# Mutating a nanobody against the phosphohistidine phosphatase SixA

The target is the phosphohistidine phosphatase SixA from Methylococcaceae.

Target sequence: MAKTLMLLRHGKSDWEVDADDFNRPLKKRGKKAAVRIGQWMRKQKLKPGLIVTSPAVRAQTTAERASEALGFAGAEIIRDQRLYEAELADFKAVLSDCPADIGRILLVGHNPGLETLLHYLVAGIEMPDDGKLLATATLAVLTMPSDWTELNEHCAKLVSITRASSLS

Starting nanobody, numbered sequentially along the chain: QVQLQESGGGLVQAGGSLRLSCAVSGITISTYHMYWYRQAPGKQRELVAIIRRRGYTFYADSAKGRFTISRDNTKNTVYLQMDNLKPEDTAVYYCNAQSESGRYWGQGTQVTVSS

This is the structural model for those sequences.
Amino acid sequence: MAKTLMLLRHGKSDWEVDADDFNRPLKKRGKKAAVRIGQWMRKQKLKPGLIVTSPAVRAQTTAERASEALGFAGAEIIRDQRLYEAELADFKAVLSDCPADIGRILLVGHNPGLETLLHYLVAGIEMPDDGKLLATATLAVLTMPSDWTELNEHCAKLVSITRASSLS
Amino acid sequence: QVQLQESGGGLVQAGGSLRLSCAVSGITISTYHMYWYRQAPGKQRELVAIIRRRGYTFYADSAKGRFTISRDNTKNTVYLQMDNLKPEDTAVYYCNAQSESGRYWGQGTQVTVSS
Repeated sequence: MAKTLMLLRHGKSDWEVDADDFNRPLKKRGKKAAVRIGQWMRKQKLKPGLIVTSPAVRAQTTAERASEALGFAGAEIIRDQRLYEAELADFKAVLSDCPADIGRILLVGHNPGLETLLHYLVAGIEMPDDGKLLATATLAVLTMPSDWTELNEHCAKLVSITRASSLS
Repeated sequence: QVQLQESGGGLVQAGGSLRLSCAVSGITISTYHMYWYRQAPGKQRELVAIIRRRGYTFYADSAKGRFTISRDNTKNTVYLQMDNLKPEDTAVYYCNAQSESGRYWGQGTQVTVSS
């Protein structure tokens, strides 16, 4: 059975708070954007079997707010340090550790790691006119091979890219 | 005010080489991930290469084995060495800088490869 990988870049962070990068929180609108993405995922019947997030505060908060909106409160959200500043090898390792019977996975993380992964997995990704492939609070949905350990170049098909800002 | 200025483009015969430069002012590139994109006439902008702030590189299929991205943080400059150029490499090449705090684009430099 084909699997679904969803990639979510964290919401807009608050640069006016005096915090190091790891602890920088979301802006109010970033939290709202995470909720909108979760609501959209619910409407699209895209409830993941597993959520894995970078433990950075902005990513973790994004995952939590989206999960709540999905009706997934108290759900399996795994914090994985490898998603903080992830390289391709980190993504491969994270997915290889996921249970084989999970059909839909949501990864919540950061650029450039997420954009790099998207370019690796999908042939011919086109840049939007505004130059922001994965803006904050943007969800990419991919159809993947049936085996999470088979993250080969161009192995996926892009189903959709959805920005929270495009949702009402 | 942030500026990214690409240079080094031009006309070159197939099989030839060019070295693009992206001189940056207004930010210190050592804290930024740097990208090269290109856009051929009538096509959408596409990724060519990434160099992360800590040096990890990624290349699109069209660039692998022929192009090399590099950075010189002391000159605040990013480079794209392009070897074995083909007519399909003809495009405007754009430098891009990204961090969590900002995203900036250059105005582009034209590369034309004749057969």

All structures and changes in binding described here are computed, not measured.

## Round 1: Y35F

Y35F, in the nanobody's CDR1, ranks worse than the starting design, which remains the baseline. Tyr35 only grazes the target's Pro112 and Glu115, yet without its hydroxyl the complex cannot be modelled with confidence. Such faint contacts do not explain the loss.

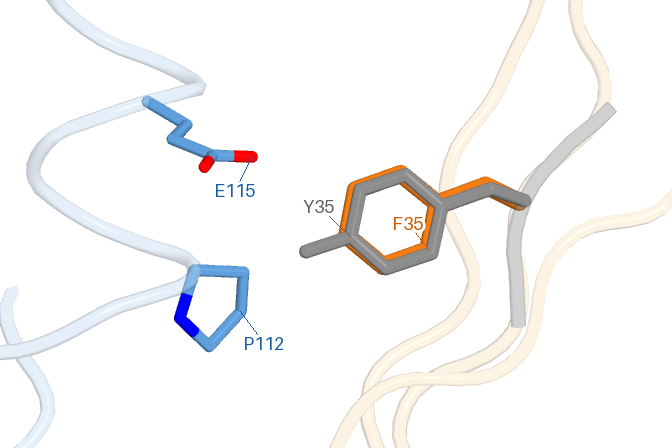
Y35F beside target Pro112 and Glu115, with the old side chain in gray, the new one in orange and target residues in blue. Throughout, dashed lines are the polar contacts of just the one model drawn; the description keeps to bonds found in a majority of the models.

## Round 2: Y35L

Y35L comes out far behind in the prediction and is discarded. Leucine lacks both the hydroxyl and the ring, and no reliable binding arrangement emerges. Since phenylalanine costs less, the ring may contribute something near the target's Pro112.

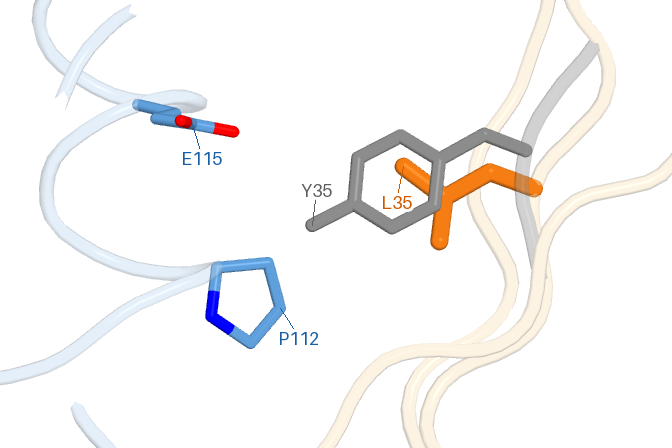
Y35L with target Pro112 and Glu115.

## Round 3: R54Y+Y56R+E100H+R103L

R54Y+Y56R+E100H+R103L is expected to reduce affinity sharply, so the baseline stands. In the baseline's CDR2, Arg54 forms a salt bridge with target Glu85 and Tyr56 rests against target Glu87. In CDR3, Glu100 pairs with the target's Arg9 and Arg58, while Arg103 hydrogen-bonds to the backbone of target Gly131. The variant gives up the charges behind all these salt bridges and has no dependable placement, but no single mutation can be blamed.

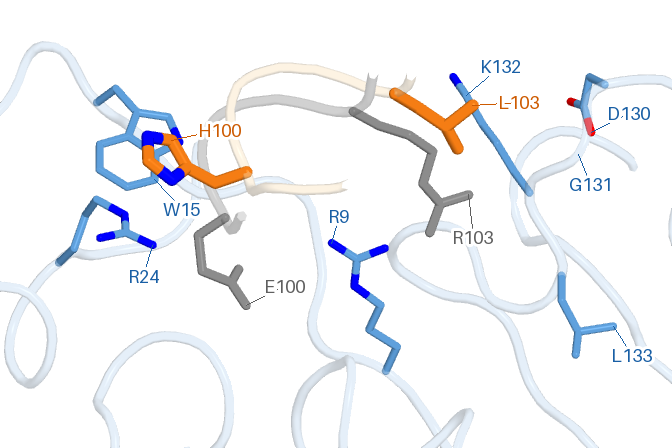
E100H+R103L with target residues including Arg9, Trp15, Gly131 and Lys132.

## Round 4: R52T

R52T is predicted to be harmless but no improvement, and is not retained. The nanobody's Arg52 hydrogen-bonds to the backbone of target Glu85 and Ala86 and leans on Pro112. Threonine keeps only a trace of the Pro112 contact, and the nanobody's Phe58 also loses touch with target Leu88. These interactions therefore appear dispensable.

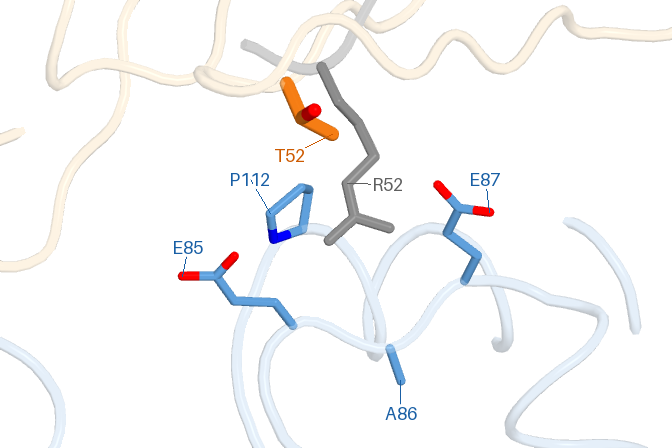
R52T with target Glu85, Ala86, Glu87 and Pro112.

## Round 5: E100R

E100R ranks far worse and is rejected. Besides bridging the target's Arg9 and Arg58, the nanobody's Glu100 hydrogen-bonds to target His10 and lies against Trp15. Arginine brings a positive charge to this already basic pocket, and repulsion is a likely reason that the model finds no convincing complex.

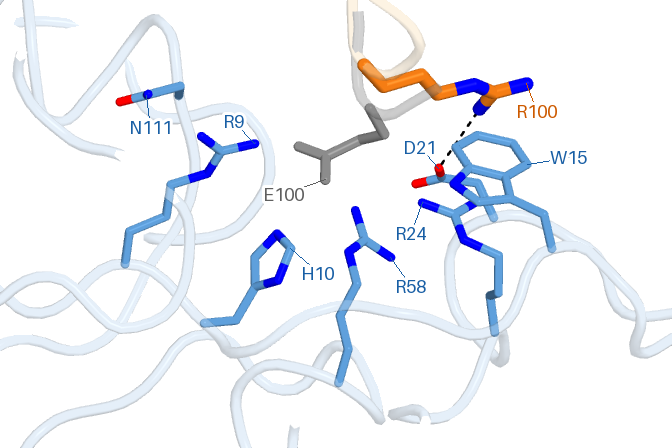
E100R among target residues including Arg9, His10, Arg24 and Arg58.

## Round 6: R52Y+Y56F+E100F+R103K

The prediction puts R52Y+Y56F+E100F+R103K far behind the baseline, which is kept. The mutations at nanobody positions 56 and 103 are conservative, whereas position 52 gains a bulky ring and Phe100 cannot pair with the target's arginines. The docking becomes uncertain. Loss of the acid is a plausible cause, although it is not tested alone here.

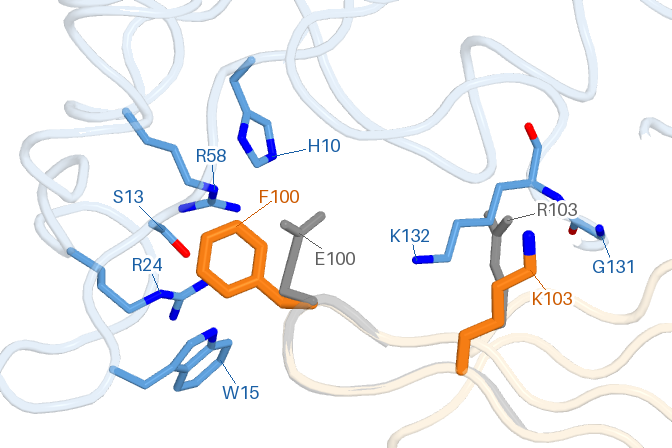
E100F+R103K, laid onto the baseline's pose, with target residues including Trp15, Arg58, Gly131 and Lys132.

## Round 7: R52K+F58M+E100N+S101T

R52K+F58M+E100N+S101T is predicted to be very harmful and is dropped. Methionine replaces the nanobody ring that covers target Leu88, Thr116, His119 and Tyr120, and threonine adds bulk beside target Trp15. Asn100 can still make hydrogen bonds but carries no charge. With no trustworthy structure, the result only hints that polarity at position 100 is insufficient.

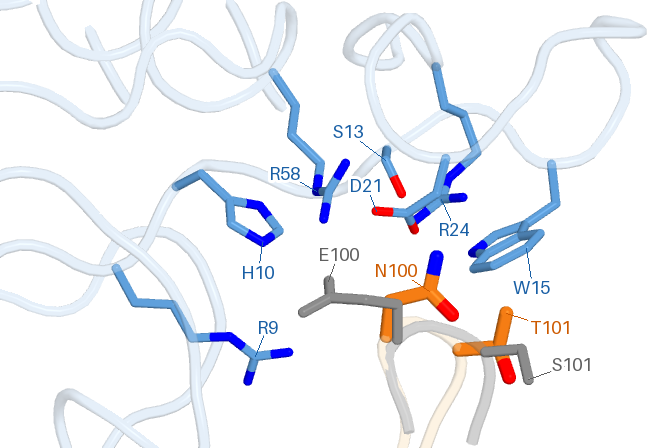
E100N+S101T, laid onto the baseline's pose, with target residues including Arg9, His10, Trp15 and Arg58.

## Round 8: Y35W

Y35W comes out behind in the prediction, and tyrosine stays. Tryptophan offers a larger ring near the target's Pro112 and Glu115, but its binding mode is unresolved. Like phenylalanine, it costs less than leucine, suggesting that aromatic character only partly substitutes for tyrosine.

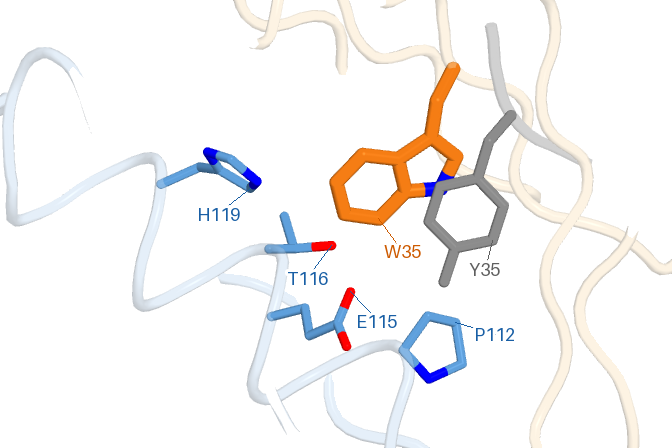
Y35W with target Pro112, Glu115, Thr116 and His119.

## Round 9: R54V+Y56E+E100W+R103Y

A large reduction in affinity is expected from R54V+Y56E+E100W+R103Y, which is set aside. Val54 cannot bridge to target Glu85, Glu56 places an acid near target Glu87, and CDR3 trades two charged residues for large aromatics. Any of these could explain why the nanobody cannot be positioned reliably.

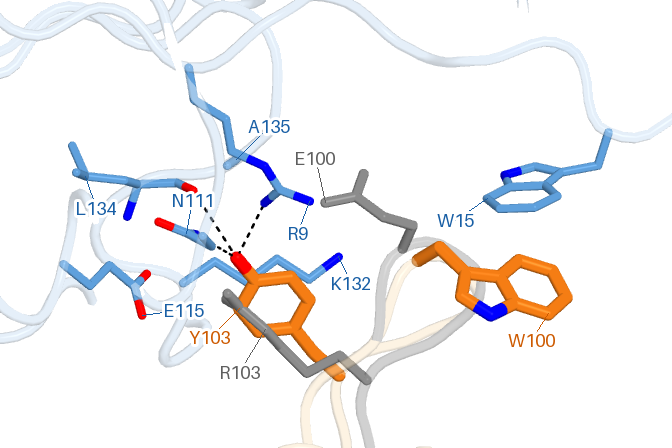
E100W+R103Y with target residues including Arg9, Trp15, Lys132 and Leu134.

## Round 10: Y35R

Y35R ranks far worse, leaving the baseline unchanged. Arginine could in principle pair with the target's Glu115, but no credible complex results. The position seems to prefer an aromatic ring, particularly one bearing a hydroxyl, to a flexible charged chain.

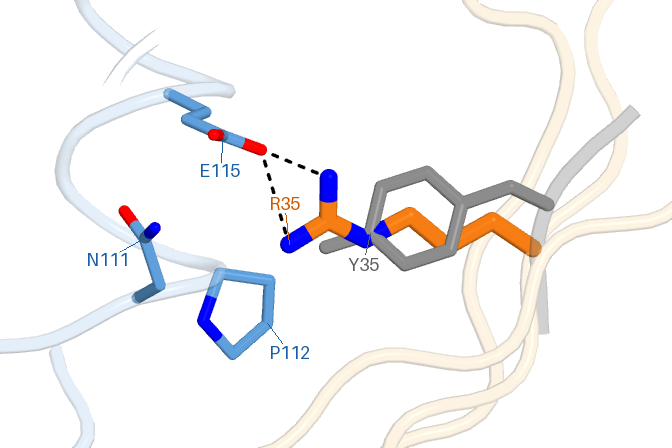
Y35R with target Asn111, Pro112 and Glu115.

## Round 11: H33Y+E100D+S101D+R103N

H33Y+E100D+S101D+R103N is expected to enhance affinity and becomes the baseline. The nanobody's Asp100 preserves the negative charge, forming salt bridges with target Arg24 and Arg58 and hydrogen bonds with His10, Ser13 and, through the backbone, Arg9. Asp101 adds a hydrogen bond to target Trp15. Asn103 keeps the bond to target Gly131 while removing a positive charge near Arg9, and Tyr33 lies against target Pro112 as histidine did.

Elsewhere, the nanobody's Ile50 meets target Thr116 and its Gln98 bonds to target Glu115, although its Phe58 leaves target Leu88. A more acidic CDR3 probably suits the basic pocket, but the credit belongs to the four mutations together.

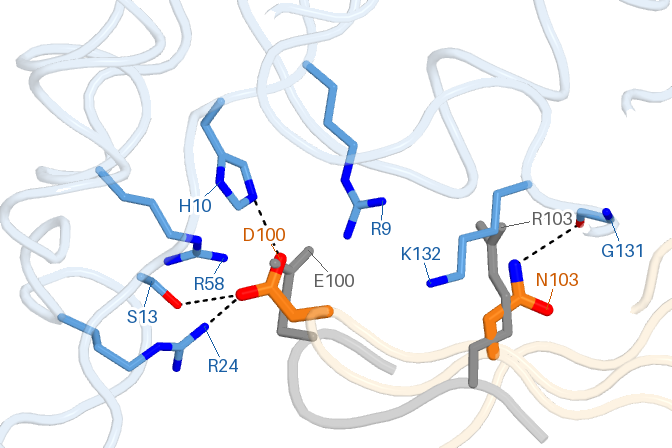
E100D+R103N with target residues including Arg9, His10, Arg24, Arg58 and Gly131.

## Round 12: Y35N+I50P+S99A+D101N

Y35N+I50P+S99A+D101N falls far behind the new baseline in the prediction and is discarded. It replaces nanobody residues that hydrogen-bond to target Glu115 (Tyr35), contact Thr116 (Ile50), brush Arg9 (Ser99) and bond to Trp15 (Asp101). Proline may also distort the strand leading into CDR2. The modelled complex is too uncertain to separate these effects.

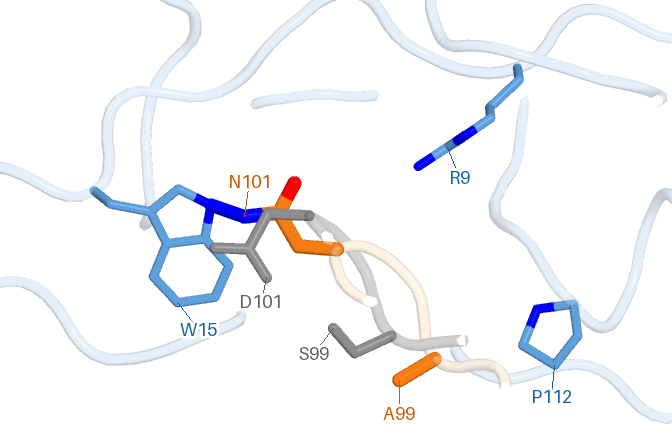
S99A+D101N with target Arg9, Trp15 and Pro112.

## Round 13: Q98L

Q98L ranks far better and is carried forward. The nanobody's Gln98 hydrogen-bonds to target Glu115, whereas leucine nestles against Asn111, Pro112 and Glu115, and the whole nanobody shifts. Its Tyr35 switches its hydrogen bond from target Glu115 to Thr116, and its Tyr33 gains a bond to target Glu87 and contact with Thr116. Nanobody Ile50 and Arg52 lose their links to target Thr116 and Ala86, respectively.

This single mutation suggests that a snug nonpolar fit around the target's Pro112 is worth more than the glutamine's hydrogen bond, though the repositioning may supply part of the gain.

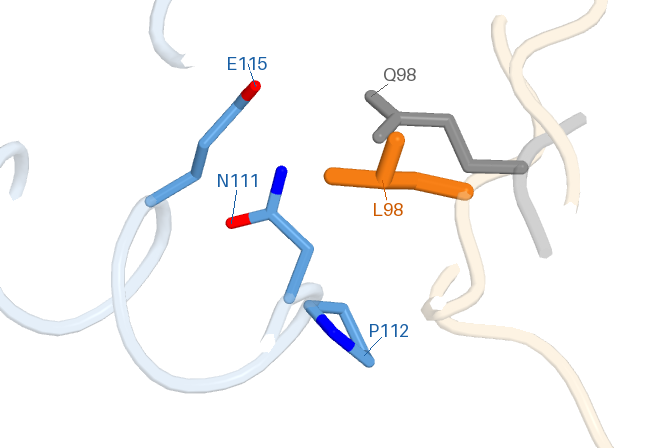
Q98L with target Asn111, Pro112 and Glu115.

## Round 14: R53I+L98K+S99G+D100Y

R53I+L98K+S99G+D100Y is predicted to be strongly harmful, and the Leu98 baseline stays. In that baseline, Asp100 bridges target Arg9 and Arg58 and hydrogen-bonds to His10, His110 and Asn111, while Arg53 pairs with target Glu87. The variant removes both charges, puts lysine at the leucine's contact site and may loosen CDR3 with glycine. Its placement is unreliable, and the individual costs are unknown.

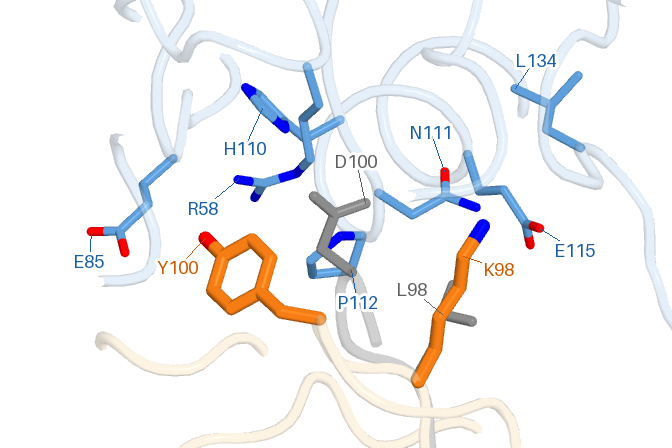
L98K+D100Y, laid onto the baseline's pose, with target residues including Arg58, His110, Asn111 and Pro112.

## Round 15: Y33F+F58M+L98Y+D101R

Y33F+F58M+L98Y+D101R ranks far worse and is not adopted. Phe33 lacks the hydroxyl that bonds to target Glu87, and Met58 lacks the ring that meets target His119, Tyr120 and Glu153. Tyr98 may crowd target Pro112, and Arg101 reverses the charge beside target Trp15. No well-defined complex is obtained, so these explanations remain tentative.

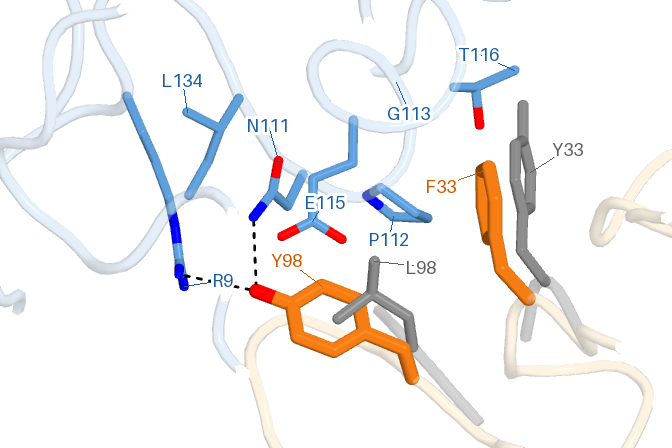
Y33F+L98Y with target residues including Asn111, Pro112, Glu115 and Thr116.

## Round 16: R52S

R52S comes out ahead in the prediction and is retained. By now the nanobody's Arg52 only skims target Glu87, Leu88 and Thr116, and serine makes no lasting contact. The nanobody's Ile50 regains target Thr116, and its Arg54 pairs with target Glu87 as Tyr33 and Arg53 let go of it. Shortening the side chain may let these neighbors settle, a benefit that R52T does not show in the earlier pose.

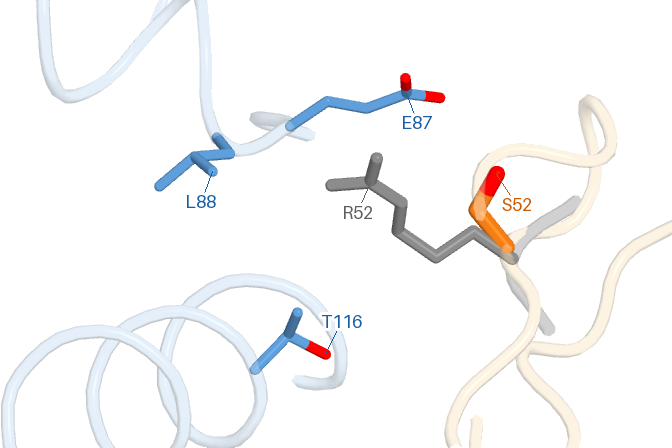
R52S with target Glu87, Leu88 and Thr116.

## What the predictions favor against SixA

The best design is H33Y+R52S+Q98L+E100D+S101D+R103N, which ranks far better than the starting nanobody and has a confidently modelled interface.

Final sequence: QVQLQESGGGLVQAGGSLRLSCAVSGITISTYYMYWYRQAPGKQRELVAIISRRGYTFYADSAKGRFTISRDNTKNTVYLQMDNLKPEDTAVYYCNALSDDGNYWGQGTQVTVSS

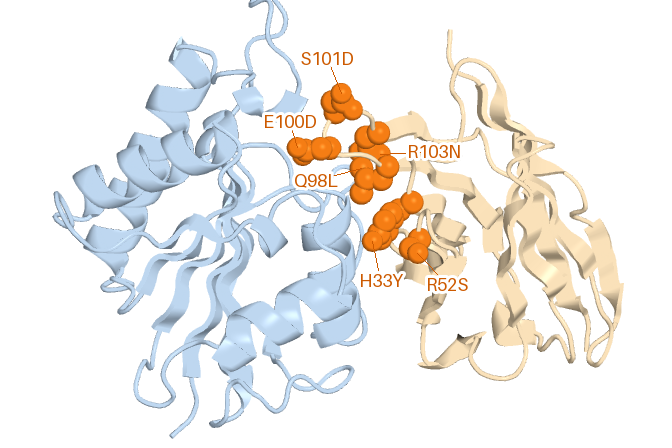
The final complex, with the target in pale blue, the nanobody in pale orange and the mutated side chains as orange spheres.

The predictions favor an acid at nanobody position 100, reaching into the target pocket lined by Arg9, His10, Arg58 and His110. Every variant without one ranks far worse, although only E100R tests this alone. Beside the target's Asn111, Pro112 and Glu115, they favor leucine at position 98 and tyrosine at position 35, whose hydroxyl can bond to target Thr116. Position 52 needs no direct contact and can be small.

Other preferences are less certain because they are never isolated. The best design uses Tyr33 against target Pro112, Asp101 against Trp15, Asn103 at Gly131, Arg54 opposite Glu87, and Phe58 over His119 and Tyr120. Its unmutated framework residues Tyr37, Arg45, Leu47 and Trp105 cover the target's His119, Met127 and Gly131.

Above all, the predictions argue against replacing Tyr35, however faint its contacts look, and against removing or reversing the negative charge at position 100.